# Nanobody substitutions against protein canopy homolog 2-like

The target is protein canopy homolog 2-like from Comatulida.

Target sequence: MANDWLRVCWLVLLPLLQAAAKRDQALYCGACKALIDELEYAITEVESHKMIDVGSFRINPDGTQTQEKVPYAGSEVHLIELFEEICEKMKDYALSTDPVTQKRTYVRFNQRKGEDGLELKNISIDGETSKQLKYACQNVIEDHEEEILEVFRDKKPNKSHHVCSVMSELCSDNGEHDEL

Starting nanobody, numbered sequentially along the chain: QVQLVESGGGLVQTGGSLRLSCAASGRTSEIKLVGWFRQAPGKEREFVSSIRLKTGSTFYANSVKGRFTISRDNAKNTVYLQMNSLKAEDTAVYYCAARLPPEGSIVEPEEYDYWGQGTQVTVSS

The predicted pose of the binder on its target:
Amino acid sequence: MANDWLRVCWLVLLPLLQAAAKRDQALYCGACKALIDELEYAITEVESHKMIDVGSFRINPDGTQTQEKVPYAGSEVHLIELFEEICEKMKDYALSTDPVTQKRTYVRFNQRKGEDGLELKNISIDGETSKQLKYACQNVIEDHEEEILEVFRDKKPNKSHHVCSVMSELCSDNGEHDEL
Amino acid sequence: QVQLVESGGGLVQTGGSLRLSCAASGRTSEIKLVGWFRQAPGKEREFVSSIRLKTGSTFYANSVKGRFTISRDNAKNTVYLQMNSLKAEDTAVYYCAARLPPEGSIVEPEEYDYWGQGTQVTVSS
């Protein structure tokens, strides 16, 4: 009897500890920043006039429920739909290592509409990097969906900083956000 | 209309070097990206390297980075692929490809608008 309860507690505790111990900070910070950037870009590609109906929790005295119309672009519905596919965009990212500091960053190598990219020298495109970023991206969504939805709903400026540095602490670079 | 002509292929022993050239003619002013792809018998065409002409940005498949160098000579409308430390697995037909606006994936062959005829590279032991 007592041994069964100890075994159950041990089986639950061990997976939680393993999940907490295994994160590559540069990878997860990079995945988080890329995720937010891709979400912001995807929102800009949707028709600005598209509207959707959302249900109200309030029931009118006559038993009917009032429908509200909100913009689709950047809505919770839109974001949840994006979460299903957005991590596939990690195929467009490569690892960039600063030759002096050895700092690892992840950069988009495929240009999107309206972007003139920076000069990128000697970028190695590696399918393993893309797979690692995709996996990290999926975990960031799984762990921080509510924070991401809140930041987009509240239309906060500098969403990447809020999600990736402040709320999740996946990026530990508060001193590096300043522009000089 | 853009025309691309590859040259510089041939037979070489492992550890050797070759330099491929891709000469562009026609309406070349709109070309944004020039890439090299290769296709071994029975395999799909795969990305090797590319150069973005506006910025000079260079990109390499991981399998060739450190051994291959892409460069350009704008005066000759020519892009080069210097291939050093060649291995048997580099044996393939090498194709030059050009991309016009709009931008898309630099690694997907179907995203390129114009193709050369190909040049054979054979690396023997």

All structures and binding outcomes are computed predictions, not measurements.

## Round 1: Arg52→Ile

Should Arg52→Ile be adopted in CDR2, the target is predicted to be held about equally tightly. Arginine hydrogen-bonds to the backbone of target Phe109 and rests against Gln111, whereas isoleucine makes no lasting contact. Binder Lys54 also loses its salt bridge to target Asp116, but new CDR3 contacts with target Gln111, Arg112 and Lys113 may compensate. The starting design is retained.

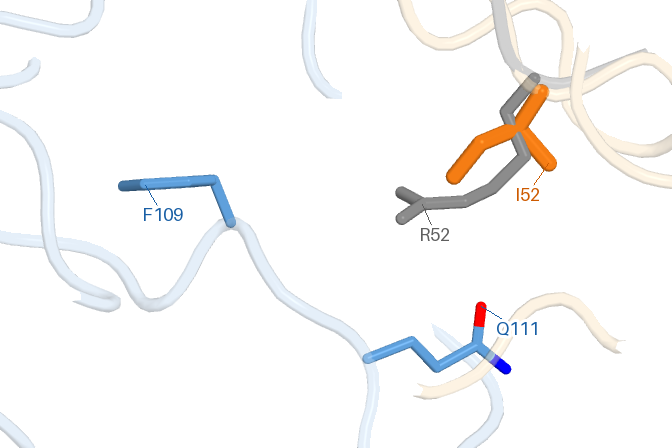
Arg52→Ile, with the old side chain gray, the new one orange, and target Phe109 and Gln111 blue. Only one of the repeated predictions is pictured each time, with dashes for its possible hydrogen bonds; the description keeps to bonds found in a majority of the models.

## Round 2: Ser57→Arg/Phe59→Met/Ile106→Ser

Following Ser57→Arg/Phe59→Met/Ile106→Ser, the modeled complex is far less stable. Beforehand, Ser57 in CDR2 hydrogen-bonds to the backbone of target Leu120, while Phe59 in CDR2 and Ile106 in CDR3 both contact target Phe109 and Ile125. The variant cannot be placed reliably on the target, and this round does not separate the three effects.

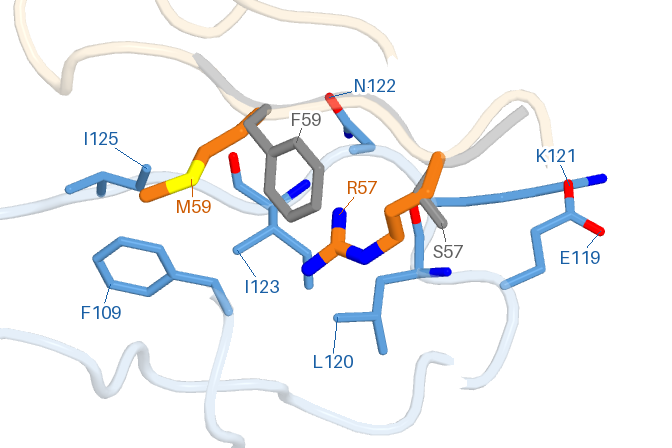
Ser57→Arg/Phe59→Met overlaid on the earlier complex, near target Phe109, Leu120, Ile123 and Ile125.

## Round 3: Ser57→Ile/Thr58→Leu/Gly104→Ser

Following Ser57→Ile/Thr58→Leu/Gly104→Ser, the binder is expected to bind far less tightly. Thr58 in CDR2 originally pairs its backbone with target Leu120, Asn122 and Ile123, and Gly104 in CDR3 grazes target Asn110 and Gln111. No dependable binding arrangement emerges, and no single substitution can be blamed.

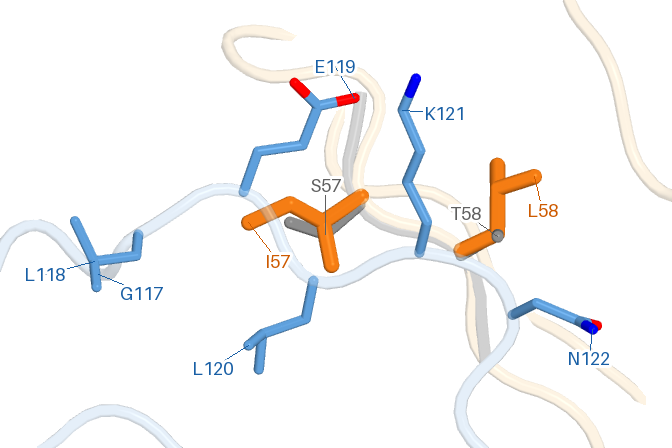
Ser57→Ile/Thr58→Leu overlaid on the earlier complex, beside target Gly117 through Asn122.

## Round 4: Thr58→Ile

Given Thr58→Ile, the binder is predicted to bind worse. Isoleucine keeps the backbone pairing with target Leu120 and Asn122 but loses that with Ile123, along with a further hydrogen bond to the Asn122 backbone. The salt bridge from binder Lys54 also disappears. Both side chains are β-branched, so threonine's hydroxyl is plausibly what matters.

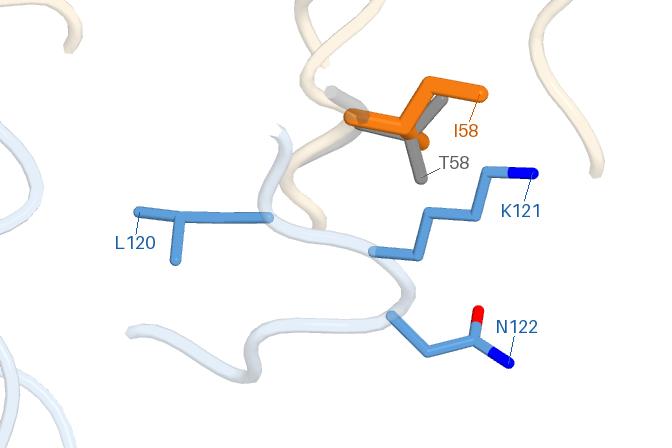
Thr58→Ile with target Leu120, Lys121 and Asn122.

## Round 5: Ile106→Arg

Should Ile106→Arg be adopted, the target is expected to be held far more weakly. Isoleucine lies against target Phe109 and Ile125, and its backbone hydrogen-bonds to Asn110. The variant has no convincing bound structure, probably because a long, charged side chain suits this hydrophobic patch poorly.

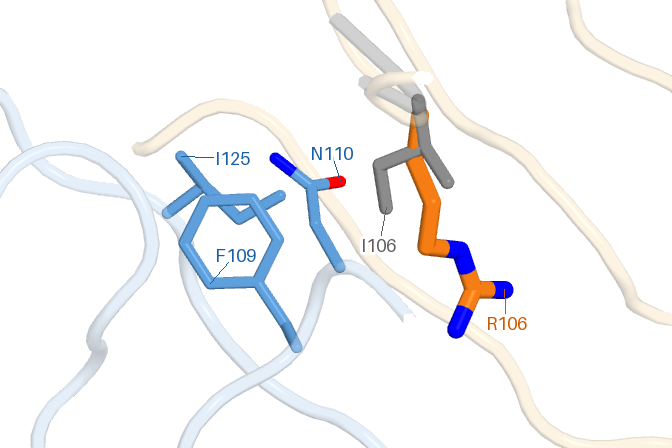
Ile106→Arg overlaid on the earlier complex, with target Phe109, Asn110 and Ile125.

## Round 6: Phe59→Asn

Following Phe59→Asn, the computed complex is much less stable. The phenyl ring spans target Phe109, Leu120, Ile123 and Ile125. Small, polar asparagine presumably cannot cover this nonpolar surface, and the binder's placement becomes uncertain.

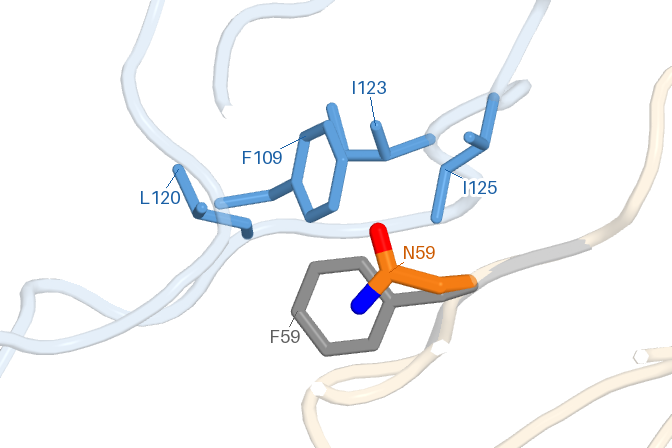
Phe59→Asn overlaid on the earlier complex, with target Phe109, Leu120, Ile123 and Ile125.

## Round 7: Ser57→Thr

Following Ser57→Thr, the binder is predicted to bind less tightly. The hydrogen bond from this position moves from the backbone of target Leu120 to that of Leu118. Binder Thr58 loses its pairing with target Leu120, and binder Lys54 loses its salt bridge. The added methyl group may displace CDR2, at a cost that new CDR3 contacts do not offset.

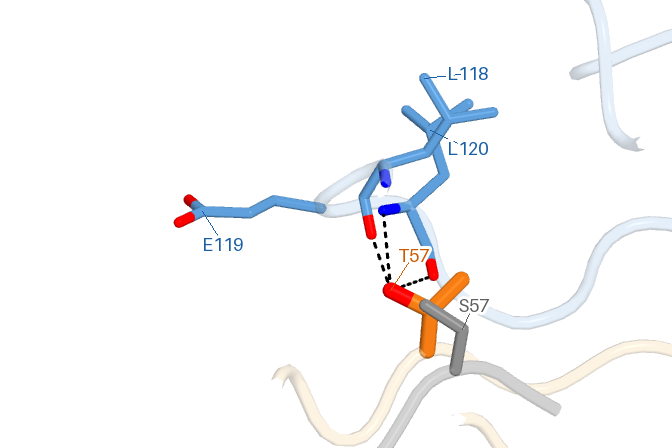
Ser57→Thr with target Leu118, Glu119 and Leu120.

## Round 8: Phe59→Ile

If the binder is given Phe59→Ile, it is expected to bind better. Isoleucine preserves hydrophobic contact with target Leu120, Ile123 and Ile125 while giving up Phe109. Binder Arg52 now hydrogen-bonds to target Gln111 and touches Leu118, and binder Thr55 meets target Gly117. These gains may outweigh the polar contacts lost by binder Lys54 and Asn62. The variant replaces the starting design as the best design so far.

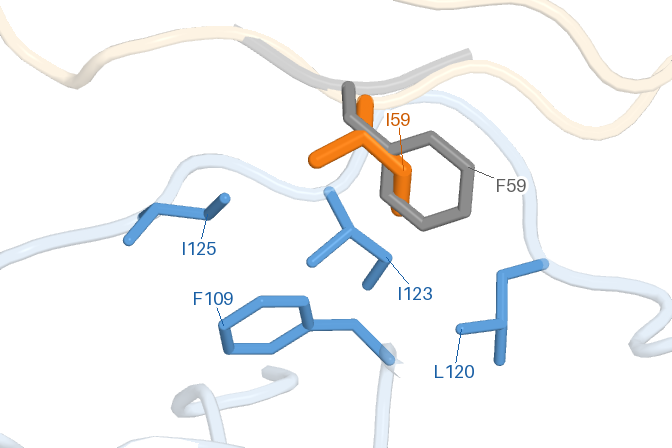
Phe59→Ile with target Phe109, Leu120, Ile123 and Ile125.

## Round 9: Ile106→Met

Should Ile106→Met be adopted, the predicted hold on the target is far weaker. The fit of isoleucine against target Phe109 and Ile125 gives way to a poorly defined complex. Methionine is also hydrophobic, which suggests that the compact, branched shape of isoleucine matters.

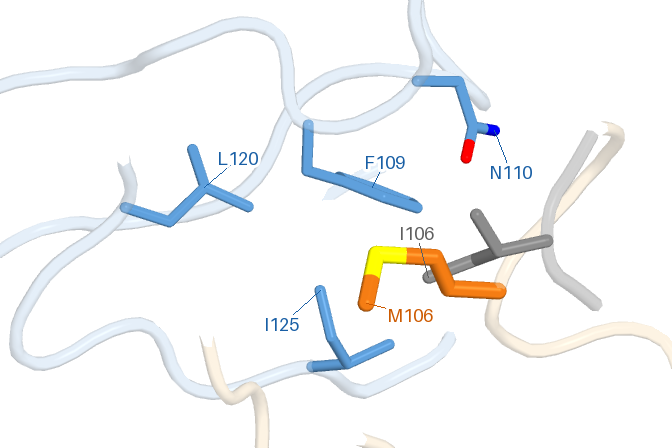
Ile106→Met with target Phe109, Asn110, Leu120 and Ile125.

## Round 10: Gly56→Asp/Glu103→Tyr/Val107→Leu

Following Gly56→Asp/Glu103→Tyr/Val107→Leu, the modeled complex is more stable. In CDR3, the longer Leu107 settles against target Phe109 and Ile125, which valine only brushes, and Tyr103 lies along target Arg112 and Lys113, as glutamate does in the preceding design. In CDR2, Asp56 just reaches target Leu120, where glycine has no stable contact. Fuller hydrophobic packing is a plausible explanation, but no substitution is tested alone. All three are carried forward.

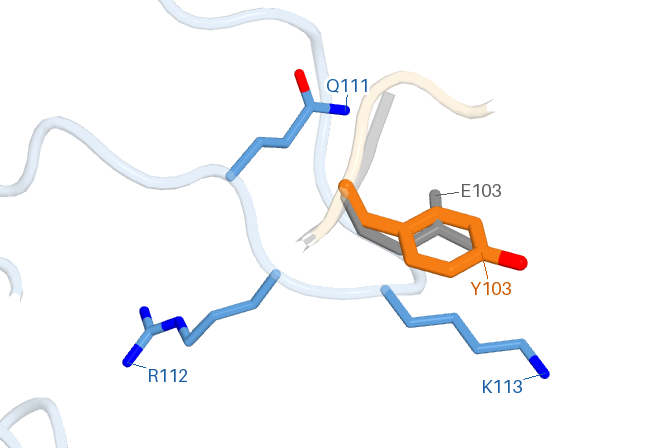
Glu103→Tyr with target Gln111, Arg112 and Lys113.

## Round 11: Ile106→Arg

Following Ile106→Arg, the binder is predicted to bind far less tightly than the best design so far. As in round 5, no reliable complex forms in the model. The neighboring Leu107 apparently cannot make up for removing isoleucine from target Phe109 and Ile125.

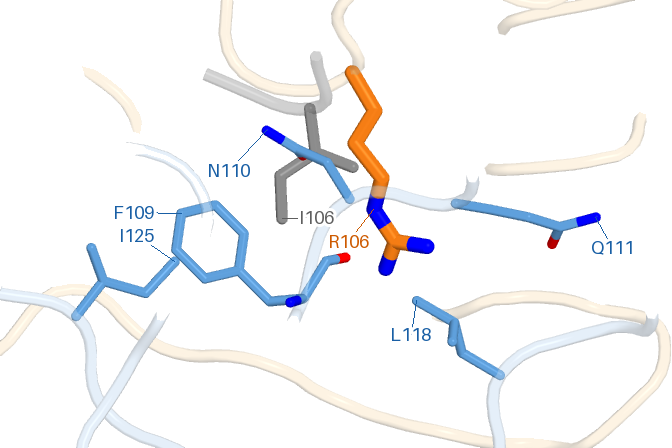
Ile106→Arg overlaid on the earlier complex, with target Phe109, Asn110, Gln111, Leu118 and Ile125.

## Round 12: Ser57→Asn

Given Ser57→Asn, the binder is expected to bind far worse. In the best design so far, serine hydrogen-bonds to the backbone of target Leu118, Glu119 and Leu120. Asparagine retains only packing against Leu120, and binder Arg52 and Thr55 both lose contact with target Leu118. Polarity alone seems insufficient, and the amide may be too large to sit so close to the target backbone.

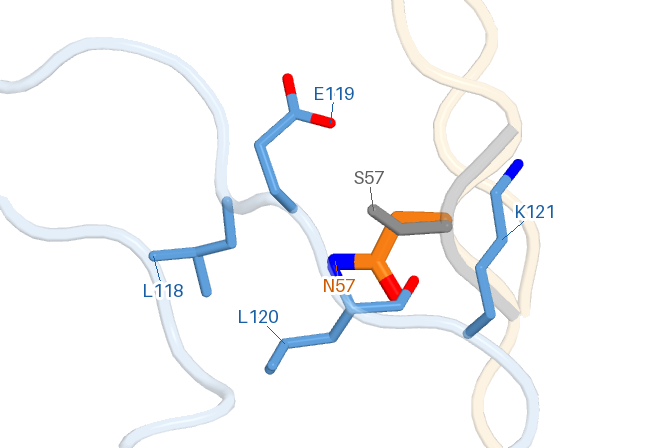
Ser57→Asn with target Leu118 through Lys121.

## Round 13: Asp56→Leu/Ile106→Arg/Leu107→Met

Should Asp56→Leu/Ile106→Arg/Leu107→Met be adopted, the target is predicted to be held much more weakly. Both CDR3 residues covering target Phe109 and Ile125 change, along with the peripheral binder Asp56, and the binding geometry is unresolved. Ile106→Arg alone causes a large loss, so little can be inferred about the other two.

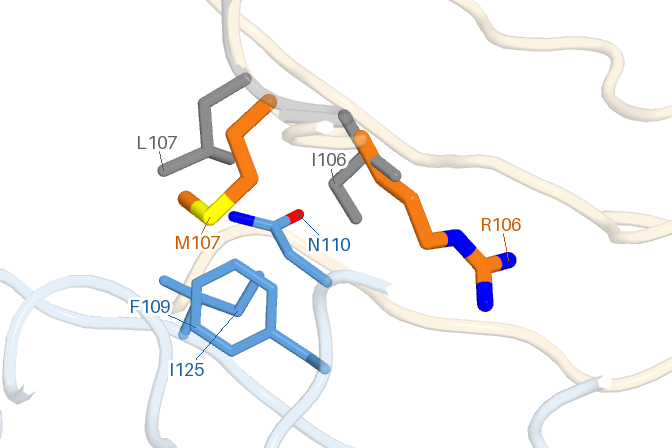
Ile106→Arg/Leu107→Met overlaid on the earlier complex, with target Phe109, Asn110 and Ile125.

## Round 14: Arg52→Phe

Following Arg52→Phe, the computed complex is less stable. Phenylalanine still touches target Leu118 but cannot reproduce arginine's hydrogen bonds to Gln111 and the Phe109 backbone. Their loss may explain the decline, although the tolerance of isoleucine in round 1 suggests that arginine's value depends on the surrounding design or on its replacement.

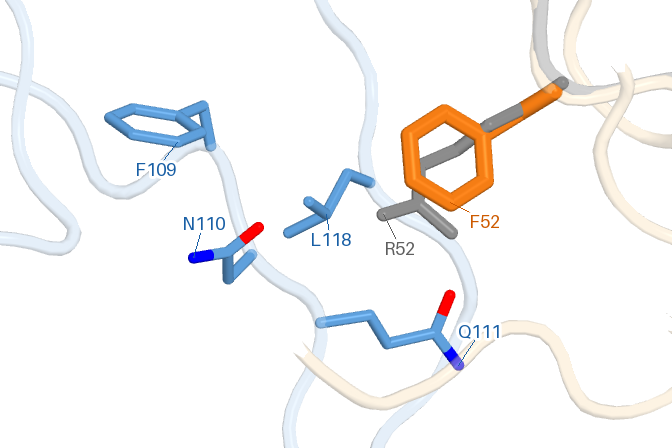
Arg52→Phe with target Phe109, Asn110, Gln111 and Leu118.

## Round 15: Gly104→Gln

Following Gly104→Gln, the binder is expected to bind far less tightly. Glycine at this stage shares a backbone hydrogen bond with target Gln111, while the variant cannot be positioned with confidence. A side chain here may crowd the target or disfavor the loop conformation that allows this bond.

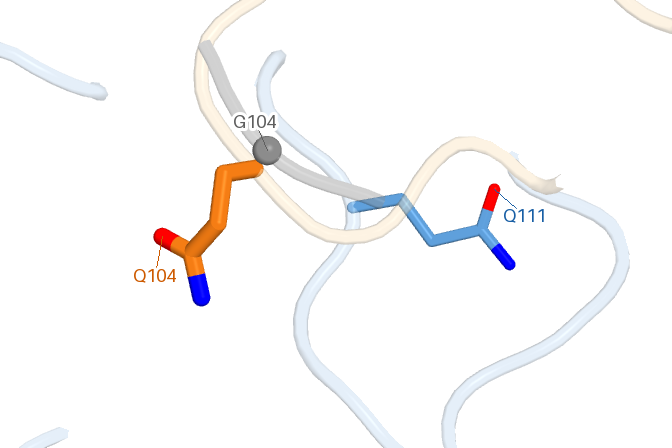
Gly104→Gln with target Gln111.

## Round 16: Tyr103→Asp

If the binder is given Tyr103→Asp, its predicted binding is about the same. Either residue rests against target Arg112 and Lys113, and aspartate forms no salt bridge despite their positive charges. Binder Thr55 gains contact with target Gly117 as binder Pro102 leaves target Gln111. The aromatic ring appears dispensable, but tyrosine is retained.

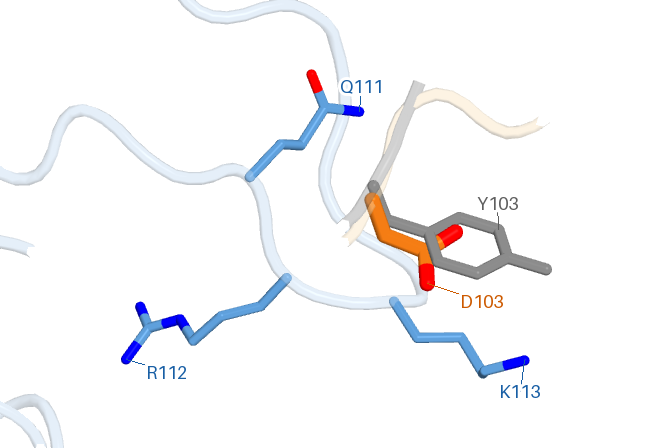
Tyr103→Asp with target Gln111, Arg112 and Lys113.

## Round 17: Ser57→Arg

Should Ser57→Arg be adopted, the expected hold on the target is far weaker. Serine's hydrogen bonds to the target backbone from Leu118 to Leu120 probably require a close approach that bulky arginine prevents. The variant's complex is too uncertain to show any replacement contacts.

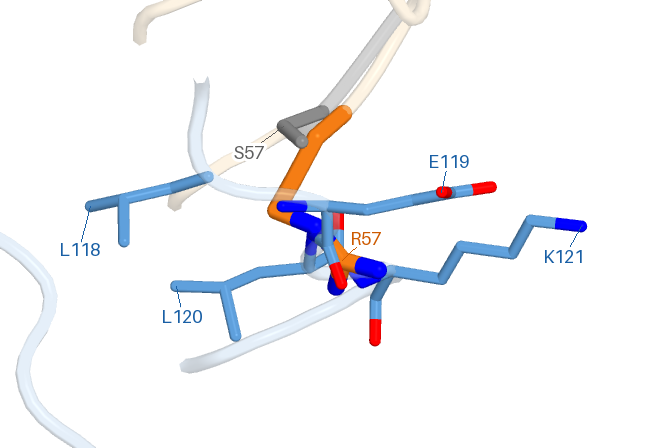
Ser57→Arg overlaid on the earlier complex, beside target Leu118 through Lys121.

## Round 18: Ile59→Phe

Following Ile59→Phe, the modeled complex is more stable. In the best design so far, isoleucine contacts target Phe109 and Ile125. The restored ring reaches target Phe109, Leu120 and Ile123, and binder Phe47 regains contact with target Ile125, although binder Arg52 and Thr55 lose some interactions. This reversal of round 8 is kept. The substitutions of round 10 appear to alter the preference, perhaps because binder Leu107 now shares the same hydrophobic patch.

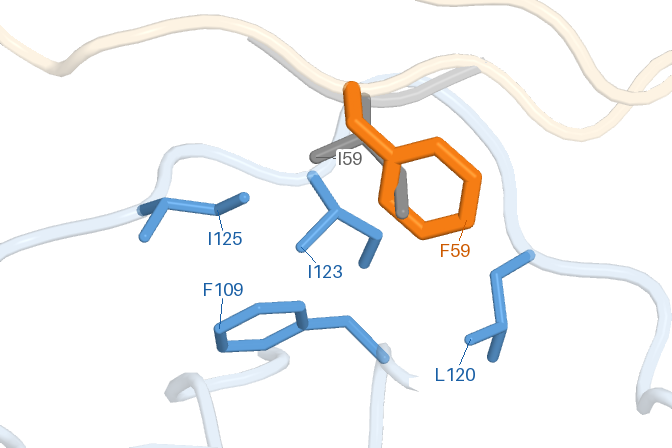
Ile59→Phe with target Phe109, Leu120, Ile123 and Ile125.

## Final design and target preferences

The best design overall comes from round 18. It differs from the start by Gly56→Asp/Glu103→Tyr/Val107→Leu and is predicted to bind far better, with a confidently modeled interface.

Final sequence: QVQLVESGGGLVQTGGSLRLSCAASGRTSEIKLVGWFRQAPGKEREFVSSIRLKTDSTFYANSVKGRFTISRDNAKNTVYLQMNSLKAEDTAVYYCAARLPPYGSILEPEEYDYWGQGTQVTVSS

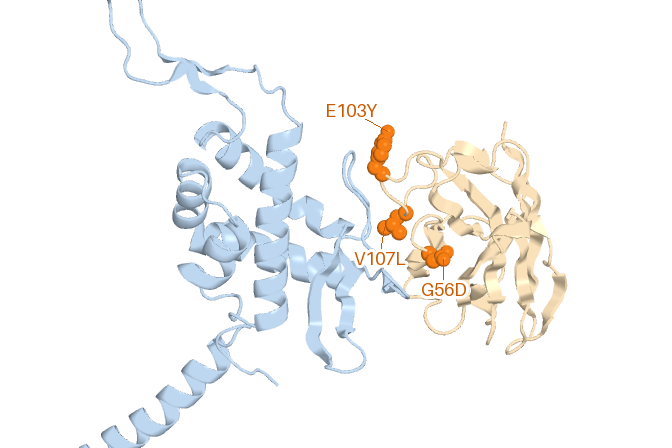
The final complex, with the target pale blue, the binder pale orange and the side chains that differ from the start as orange spheres.

The predictions favor a binder that pairs its backbone with the target stretch from Leu120 to Ile125. Binder Thr58 and the framework residues Tyr60 and Asn62 provide this pairing, supported by Phe47 and Lys65, although these framework positions are never varied. The target's hydrophobic patch of Phe109, Leu120, Ile123 and Ile125 is best covered by binder Ile106 and a sizable nonpolar residue at 59, preferably phenylalanine in the final design, where Leu107 joins them.

Near the target backbone, the models favor small binder residues: serine at 57, threonine at 58 and glycine at 104. Arginine at 52 appears useful in some contexts, while 103 accepts tyrosine or aspartate. The changes to avoid are enlarging 57 or 104, replacing the hydroxyl at 58 with a nonpolar group, making 59 small and polar, and exchanging Ile106 for a charged or flexible side chain.